The target was a putative acetyltransferase from Actinomycetes, with the sequence: MPDLVVRRVQPSDRPVMERLWLMFRHDMSEFQGQLPRPDGSFRTEWLEKVLTGDPEWAGYLISLGENPVGFCFMRALQQPVHVLNAFFMVRAVRRSGFGLRAVQEVLSHHPGPCDVAFQANNEKAVRFWQRVAMEVSGDVWTQEARPIAGKPDATPDLWISFKV

The starting design was a minibinder of 86 residues: SDKLKELLKDPDADKEEIKKVLIEEFKGVTTKEEVFKVLSNVDLVNSKKNVEVIEELAKEYKEQGKKELARYILEILYDAQNPNAY

The two are predicted to dock like this:
């Protein structure tokens, strides 16, 4: 039985992270509608923050044994409220409890207030992040809709605020 | 502003001209809510030019010692670009 491993991303992880990043951006296109650039890539600004060691960011690589299966990015780490910026698990390992376990491990490194955002029409994300908030902070979490800057006519994103 | 909206519709608009107008709009701005209002019609998701301008401007404000303004700009940029898909 392969072990779930959650570890901090290092600069040497760039090739693995770029591949997982592309898979993640593909999944996100369902909800955000972004197309790849002409060379097949997606924008990498968050990935670069993680890989270059920006102190406001931390990336975590999630593996089952030797097999990379996802990542989790945290940001705003020098601010009073941290943000869980991105979370991705490959489809082969979804619905197995690994996602919840991985997020709990990441959050254990970042105590204090935390926000996470997701699209309202992504019902799996709604249920998942509500469960994370409940497991981590009990019933002392809140949810609200927030408009998206630059997209005033778009459906607002949902935000959950909880404490780690 | 109307001037900013016109510049943002022009695919050939100079990044420096867009930045100059944004600097004027950020005068006196001190809260995240005010920064959001300035950026409310700026495409922060699909426009590479706009993202570059916004990141350059945040860097310039940080170098000027306006660290809170720079932070709010970057937070709003990142918030607009990301909700999780899990």
């Amino acid at each position: 039985m392969p072990d779930l491993v959650v570890r901090r991303v290092q600069p040497s992880d760039r090739p693995v992270m770029e591949r997982l990043w592309l898979m993640f951006r593909h999944d996100m296109s369902e909800f955000q509608g972004q197309l790849p650039r002409p060379d097949g890539s997606f924008r990498t600004e968050w990935l670069e923050k993680v890989l270059t060691g920006d102190p406001e960011w931390a990336g975590y690589l999630i593996s089952l044994g030797e097999n990379p299966v996802g990542f989790c990015f945290m940001r705003a780490l020098q601010q009073p409220v941290h943000v869980l910026n991105a979370f991705f698990m490959v489809r082969a390992v979804r619905r197995s409890g690994f996602g919840l376990r991985a997020v709990q491990e990441v959050l254990s490194h970042h105590p204090g207030p935390c926000d996470v955002a997701f699209q309202a029409n992504n019902e799996k994300a709604v249920r998942f992040w509500q469960r994370v908030a409940m497991e981590v902070s009990g019933d002392v979490w809140t949810q609200e809709a927030r408009p998206i800057a630059g997209k005033p006519d778009a459906t607002p994103d949902l935000w959950i605020s909880f404490k780690v | 502003s109307d001037k900013l909206k016109e510049l943002l519709k022009d695919p050939d608009a100079d990044k420096e001209e867009i930045k100059k107008v944004l600097i004027e709009e950020f005068k006196g701005v001190t809260t995240k809510e005010e920064v959001f209002k300035v950026l409310s019609n700026v495409d922060l998701v699909n426009s590479k030019k706009n993202v570059e301008v916004i990141e350059e401007l945040a860097k310039e404000y940080k170098e000027q010692g306006k660290k809170e303004l720079a932070r709010y700009i970057l937070e709003i940029l990142y918030d607009a670009q990301n909700p999780n898909a899990y």

The site combined aromatic target residues, including W46, W57, F87 and W159, with charged ones such as R43, E45 and R75, and a loop running from P147 to K151. The binder's third helix lay along that loop, its fifth helix met the target's W57 and R75, and its C-terminal tail reached F87. All structures and binding effects described here were computed, and none was measured.

In round 1, K48->E and N84->W together improved predicted binding. In the binder's fourth helix, K48 had lacked a stable partner, whereas glutamate formed a salt bridge with the target's R37. In the tail, N84 had made a backbone hydrogen bond with the target's A117, and tryptophan instead laid its broad ring against the target's D27 and M28. Either charge pairing or added buried surface could have helped. Both substitutions entered the incumbent, the best design so far.

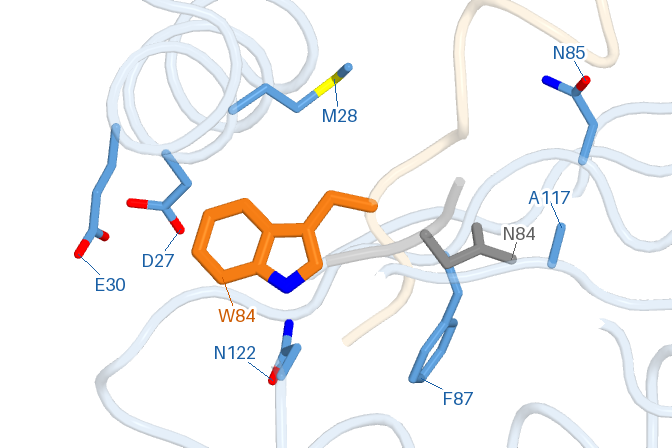
N84->W near the target's D27, M28 and A117, with the old side chain gray, the new one orange and target residues blue. These views use one predicted model apiece and draw its polar contacts as dashes; the text counts only contacts that most of the models share.

With S40->T and Y78->I in round 2, the modelled complex was less stable. Threonine kept the backbone hydrogen bond to the target's G150 and added contact with P152. In the fifth helix, Y78 had rested against the target's W46, W57 and R75, but isoleucine no longer reached W57, and the binder's R71 also lost hold of the target's Q79. Giving up the aromatic ring was a plausible cost. The pair was dropped.

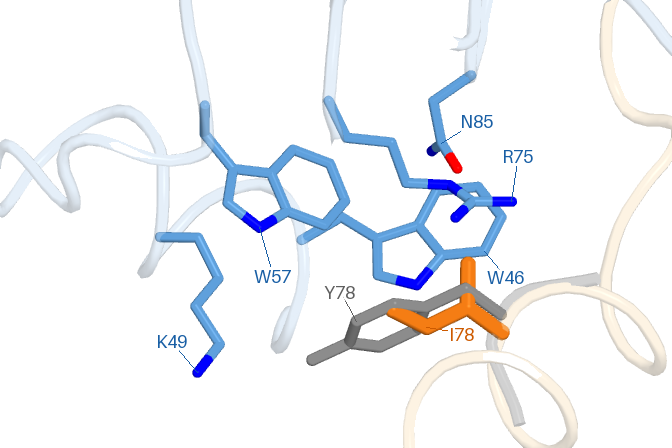
Y78->I among the target's W46, W57 and R75.

Once L39->D and L44->V were in the sequence, in round 3, predicted affinity was far lower. The binder's L39 had hydrogen-bonded through its backbone to the target's G150, and L44 had lain against A149. The variant could not be placed reliably, so its contacts were unknown. A charge and a shorter side chain in place of two leucines may have disturbed this surface or the binder's own fold. Neither was kept.

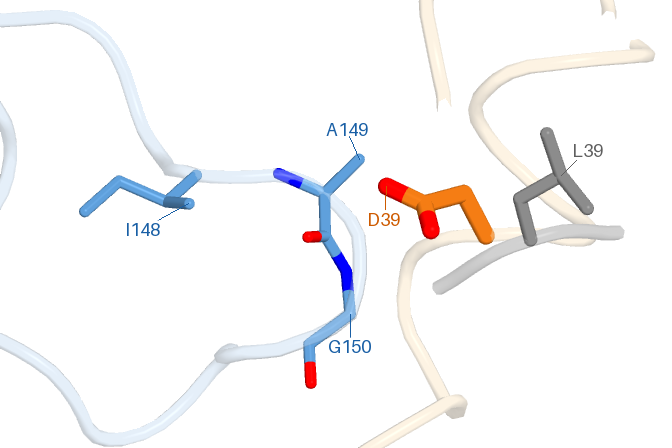
L39->D beside the target's I148, A149 and G150, with the variant laid onto the earlier pose.

In round 4, V42->G and V51->W improved predicted binding. Loop position 42 only grazed the target before and after. In the fourth helix, V51 had scarcely reached the target's R43 and E45, while tryptophan lay against both, probably covering the nonpolar stems of these long side chains. The pose also shifted: the binder's E55 gained a salt bridge with the target's K49, and its contacts along the target's A149 and G150 rearranged. The gain could not be assigned to one change, and both were carried forward.

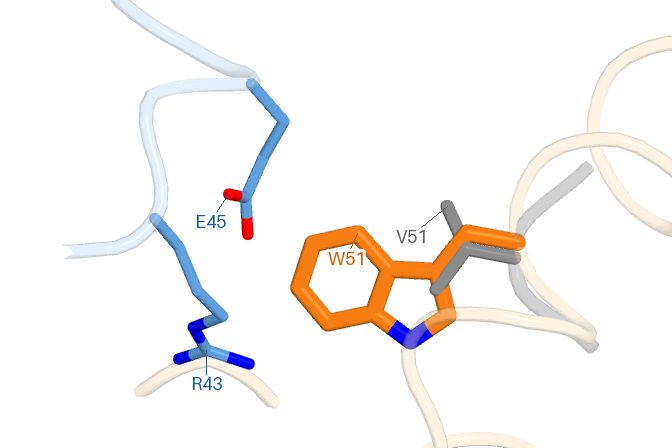
V51->W beside the target's R43 and E45, with the old binder laid onto the new pose.

With W51->Y and Y86->V in round 5, the complex was predicted to be about as stable as before. Tyrosine at 51 kept contact with the target's E45 but not R43. The terminal Y86 had both nestled against and hydrogen-bonded to the target's F87 and R94, whereas valine merely brushed the surface. These losses did not explain the level outcome, and the incumbent stood.

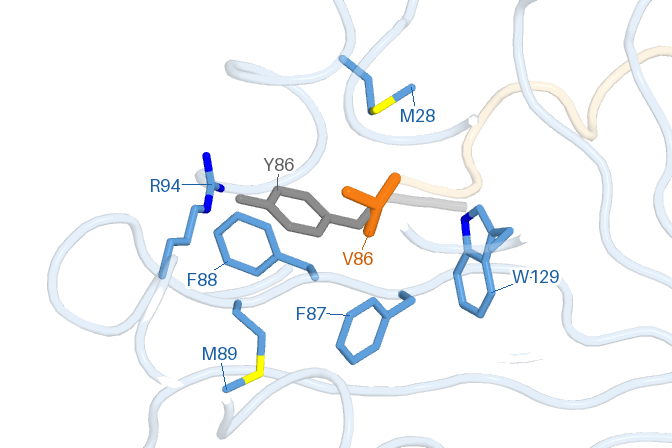
Y86->V near the target's M28, F87, M89 and R94.

Once D79->G and Q81->R were introduced in round 6, computed affinity was essentially unchanged. Glycine gave up the aspartate's salt bridge with the target's R75 and its contact with W159. In the tail, Q81 had leaned on the target's W46; arginine bonded to that residue through the backbone and paired with E45, but also approached the positive R25 and R43. Gains and losses may have cancelled. The pair was not adopted.

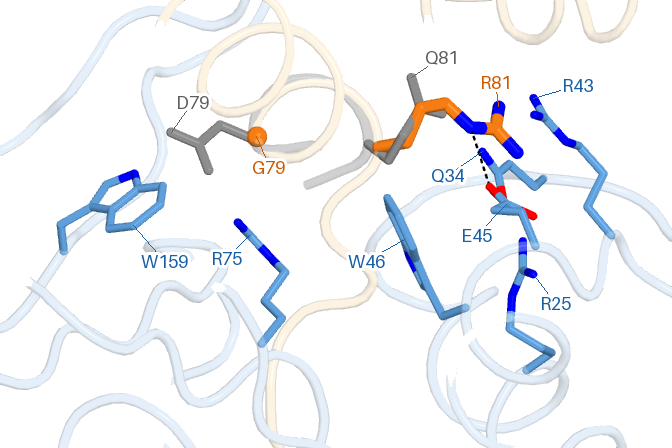
Q81->R and D79->G with the target's R43, E45, W46, R75 and W159.

In round 7, W84->D and Y86->D greatly weakened predicted binding. The binder's W84 had by then settled against the target's M28 and Q32, and Y86 against F87 and R94. No dependable pose emerged for the variant. Aspartate is costly to strip of water, so two of them were probably poor replacements for rings in these partly nonpolar surroundings. Both were discarded.

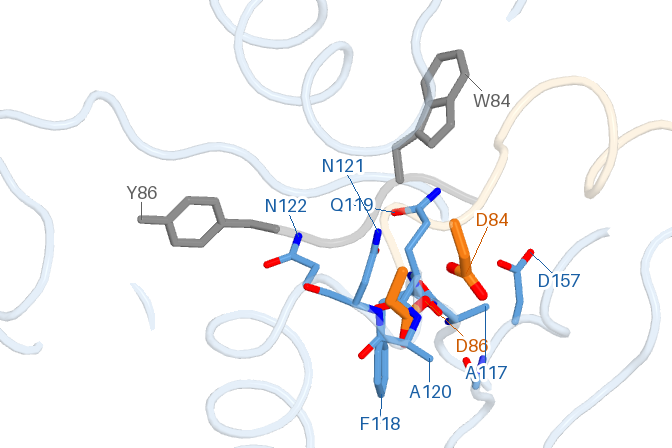
W84->D and Y86->D near the target's A117, F118 and D157, with the variant laid onto the earlier pose.

With N82->G alone in round 8, the modelled complex was more stable. This tail asparagine had made a backbone hydrogen bond to the target's Q32, while glycine only skimmed W46, so direct contacts did not account for the gain. Glycine allows backbone angles that other residues resist, and it may have eased the tail into place. It joined the incumbent.

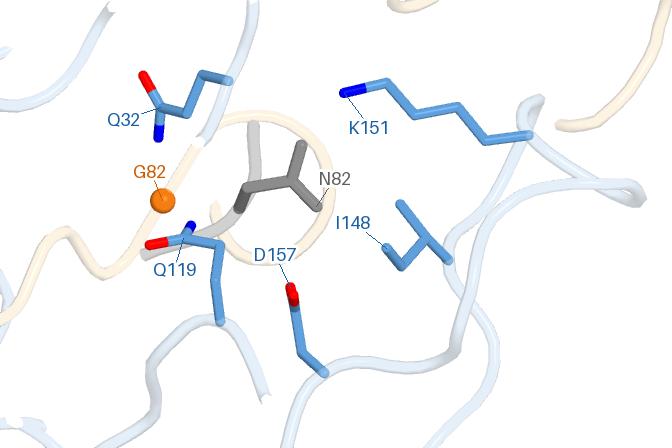
N82->G with the target's Q32, Q119 and K151.

Once Y78->W was in the sequence, in round 9, predicted affinity was lower. Tryptophan preserved the tyrosine's contacts with the target's W57 and R75 and added E56, so no lost contact explained the decline. Taken with the isoleucine of round 2, the result suggested that this position suited the particular size and shape of tyrosine, which was retained.

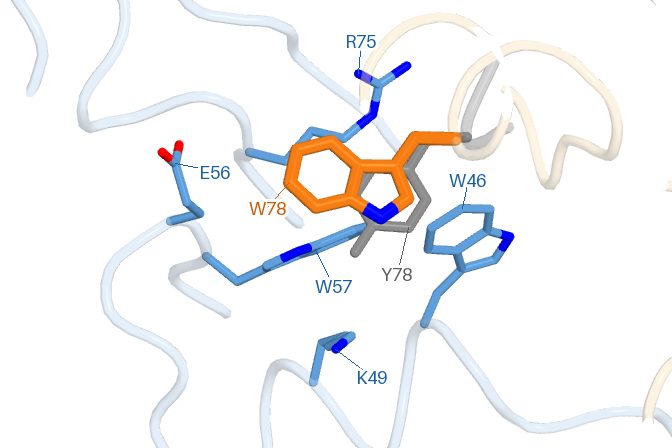
Y78->W among the target's E56, W57 and R75.

In round 10, N46->Y and N50->A improved predicted binding. The binder's loop residue N46 had made a backbone hydrogen bond to the target's R43. Tyrosine kept it, added a hydrogen bond to the backbone of the target's A149 and lay alongside K151, linking two parts of the site. Position 50 had no lasting contact in either form, although alanine may have steadied the fourth helix. Tyrosine seemed the likelier contributor, and both were carried forward.

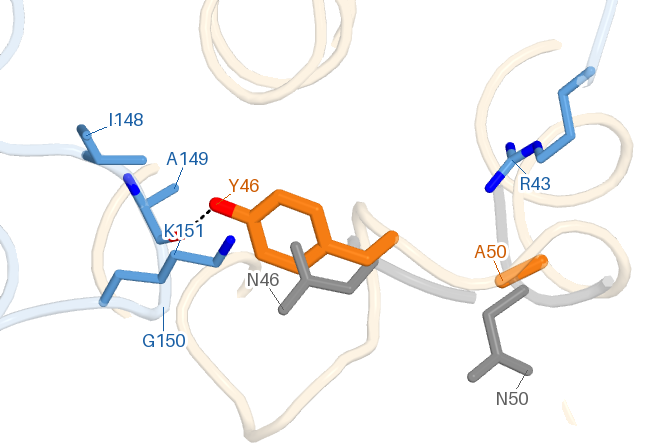
N46->Y and N50->A with the target's R43, A149 and K151.

With E55->V and Y86->F in round 11, the computed complex was less stable. Valine could not maintain the salt bridge from the binder's E55 to the target's K49. Phenylalanine at 86 kept the backbone bond with the target's F87, but its ring moved from F87, M89 and F128 toward R94 and A125. Since valine at 86 had been tolerated in round 5, the broken charge pair was the more likely cause, though it was not tested alone. The incumbent remained.

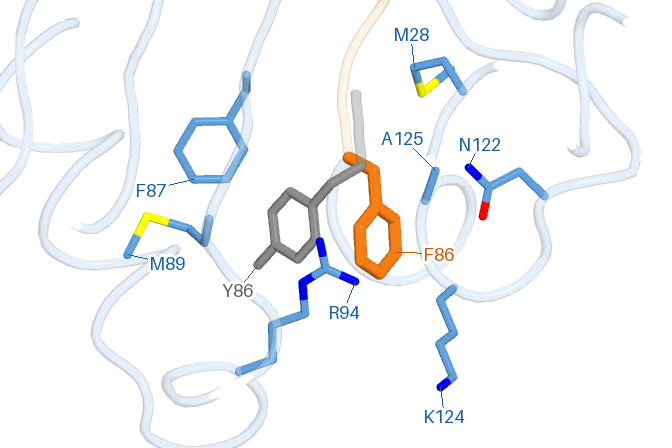
Y86->F among the target's F87, M89, R94 and A125.

Once D2->E and R71->E were made in round 12, predicted affinity was about the same. Position 2, in the first helix, stayed clear of the target. Position 71, in the fifth helix, touched the target's Q79 as either arginine or glutamate, consistent with a neutral partner having little preference for charge. Neither substitution was kept.

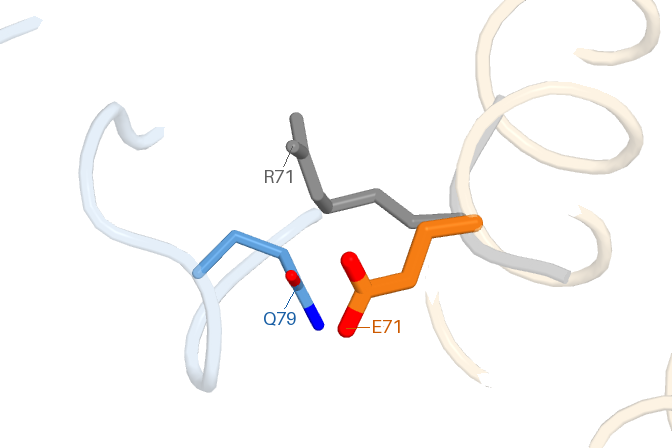
R71->E beside the target's Q79.

In round 13, E75->Q and I76->V had no clear effect on predicted binding. In the fifth helix, position 75 found no regular partner and position 76 only grazed the target's A149, both before and after. Some tail contacts rearranged, but these conservative changes at the edge of the interface apparently mattered little and were set aside.

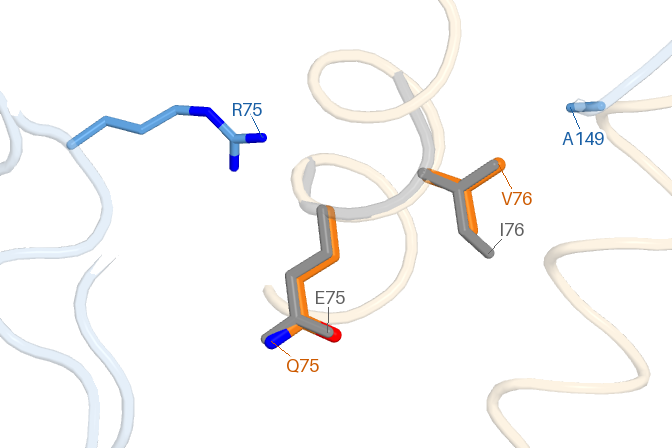
I76->V and E75->Q with the target's R75 and A149.

With R71->E alone in round 14, the modelled complex was about as stable as before. Contact with the target's Q79 again survived the charge reversal, supporting the reading of round 12. The binder's Y86 slipped away from the target's F87 and F128 while other tail contacts formed, suggesting that the tail had several comparable arrangements. Arginine stayed.

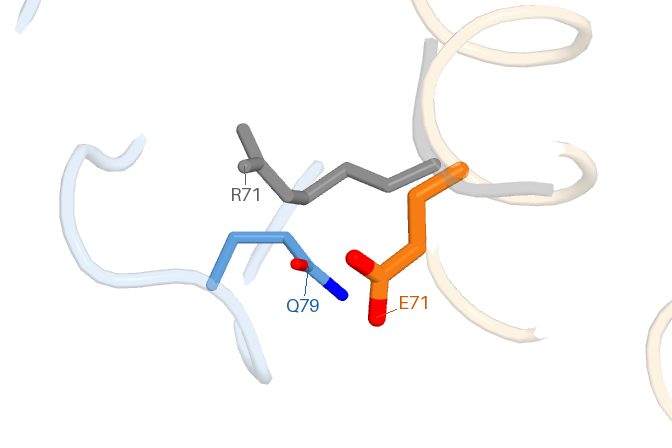
R71->E next to the target's Q79.

Once S47->F and W51->Q were in the sequence, in round 15, predicted affinity was lower. The binder's loop serine had brushed the target's R43, and phenylalanine found nothing to hold. W51 had covered the target's E45 and W46; glutamine kept E45 and hydrogen-bonded to R43 but lost W46. Together with rounds 4 and 5, this suggested a preference for an aromatic ring at 51, although an exposed phenylalanine might also have been costly. The pair was dropped.

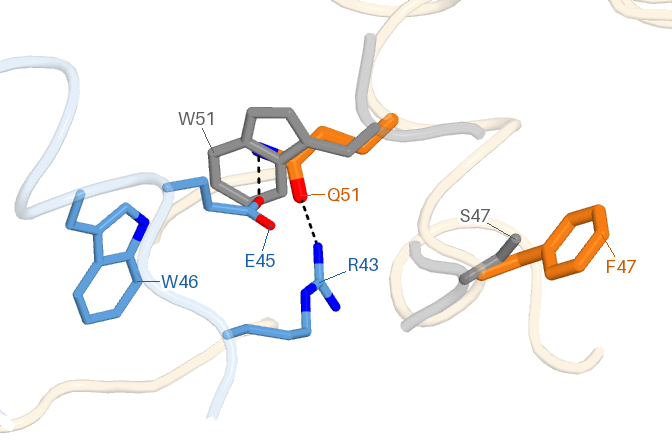
W51->Q and S47->F with the target's R43, E45 and W46.

The best design overall was therefore the incumbent from round 10, carrying V42->G, N46->Y, K48->E, N50->A, V51->W, N82->G and N84->W. It was predicted to bind far better than the start, with a confidently modelled interface.

Its sequence was: SDKLKELLKDPDADKEEIKKVLIEEFKGVTTKEEVFKVLSNGDLVYSEKAWEVIEELAKEYKEQGKKELARYILEILYDAQGPWAY

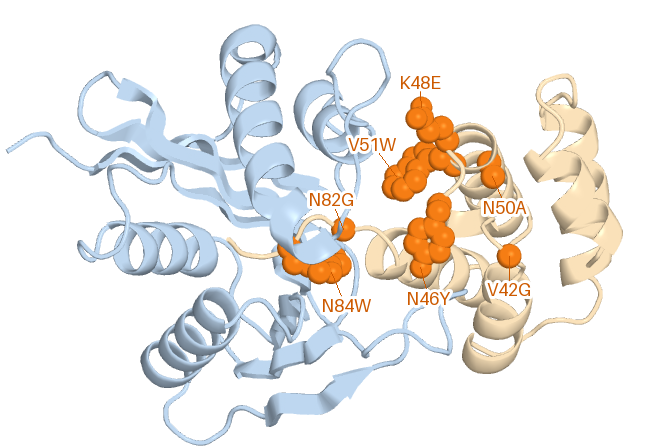
The final complex, with the target pale blue, the binder pale orange and side chains that differ from the start as orange spheres.

Against this target, the predictions favored aromatic binder residues at several separate patches: Y46 reaching the target's A149 and K151, W51 over E45 and W46, Y78 against W57 and R75, and W84, which ended beside A117 and F118. The binder's F36, never varied, covered the target's P147 to A149. Acidic binder residues complemented the target's positive charges, E48 pairing with R37, E55 with K49 and D79 with R75, although D79 could be given up alongside Q81->R. The tail did better with glycine at 82, while binder positions 71, 75 and 76 tolerated the changes tried.

The predictions disfavored enlarging the binder's Y78 to tryptophan and, most strongly, replacing both tail aromatics with aspartate or combining L39->D with L44->V. They also argued against removing the ring at 51 or 78 or the acid at 55, with the reservation that each of those removals had come with a second substitution.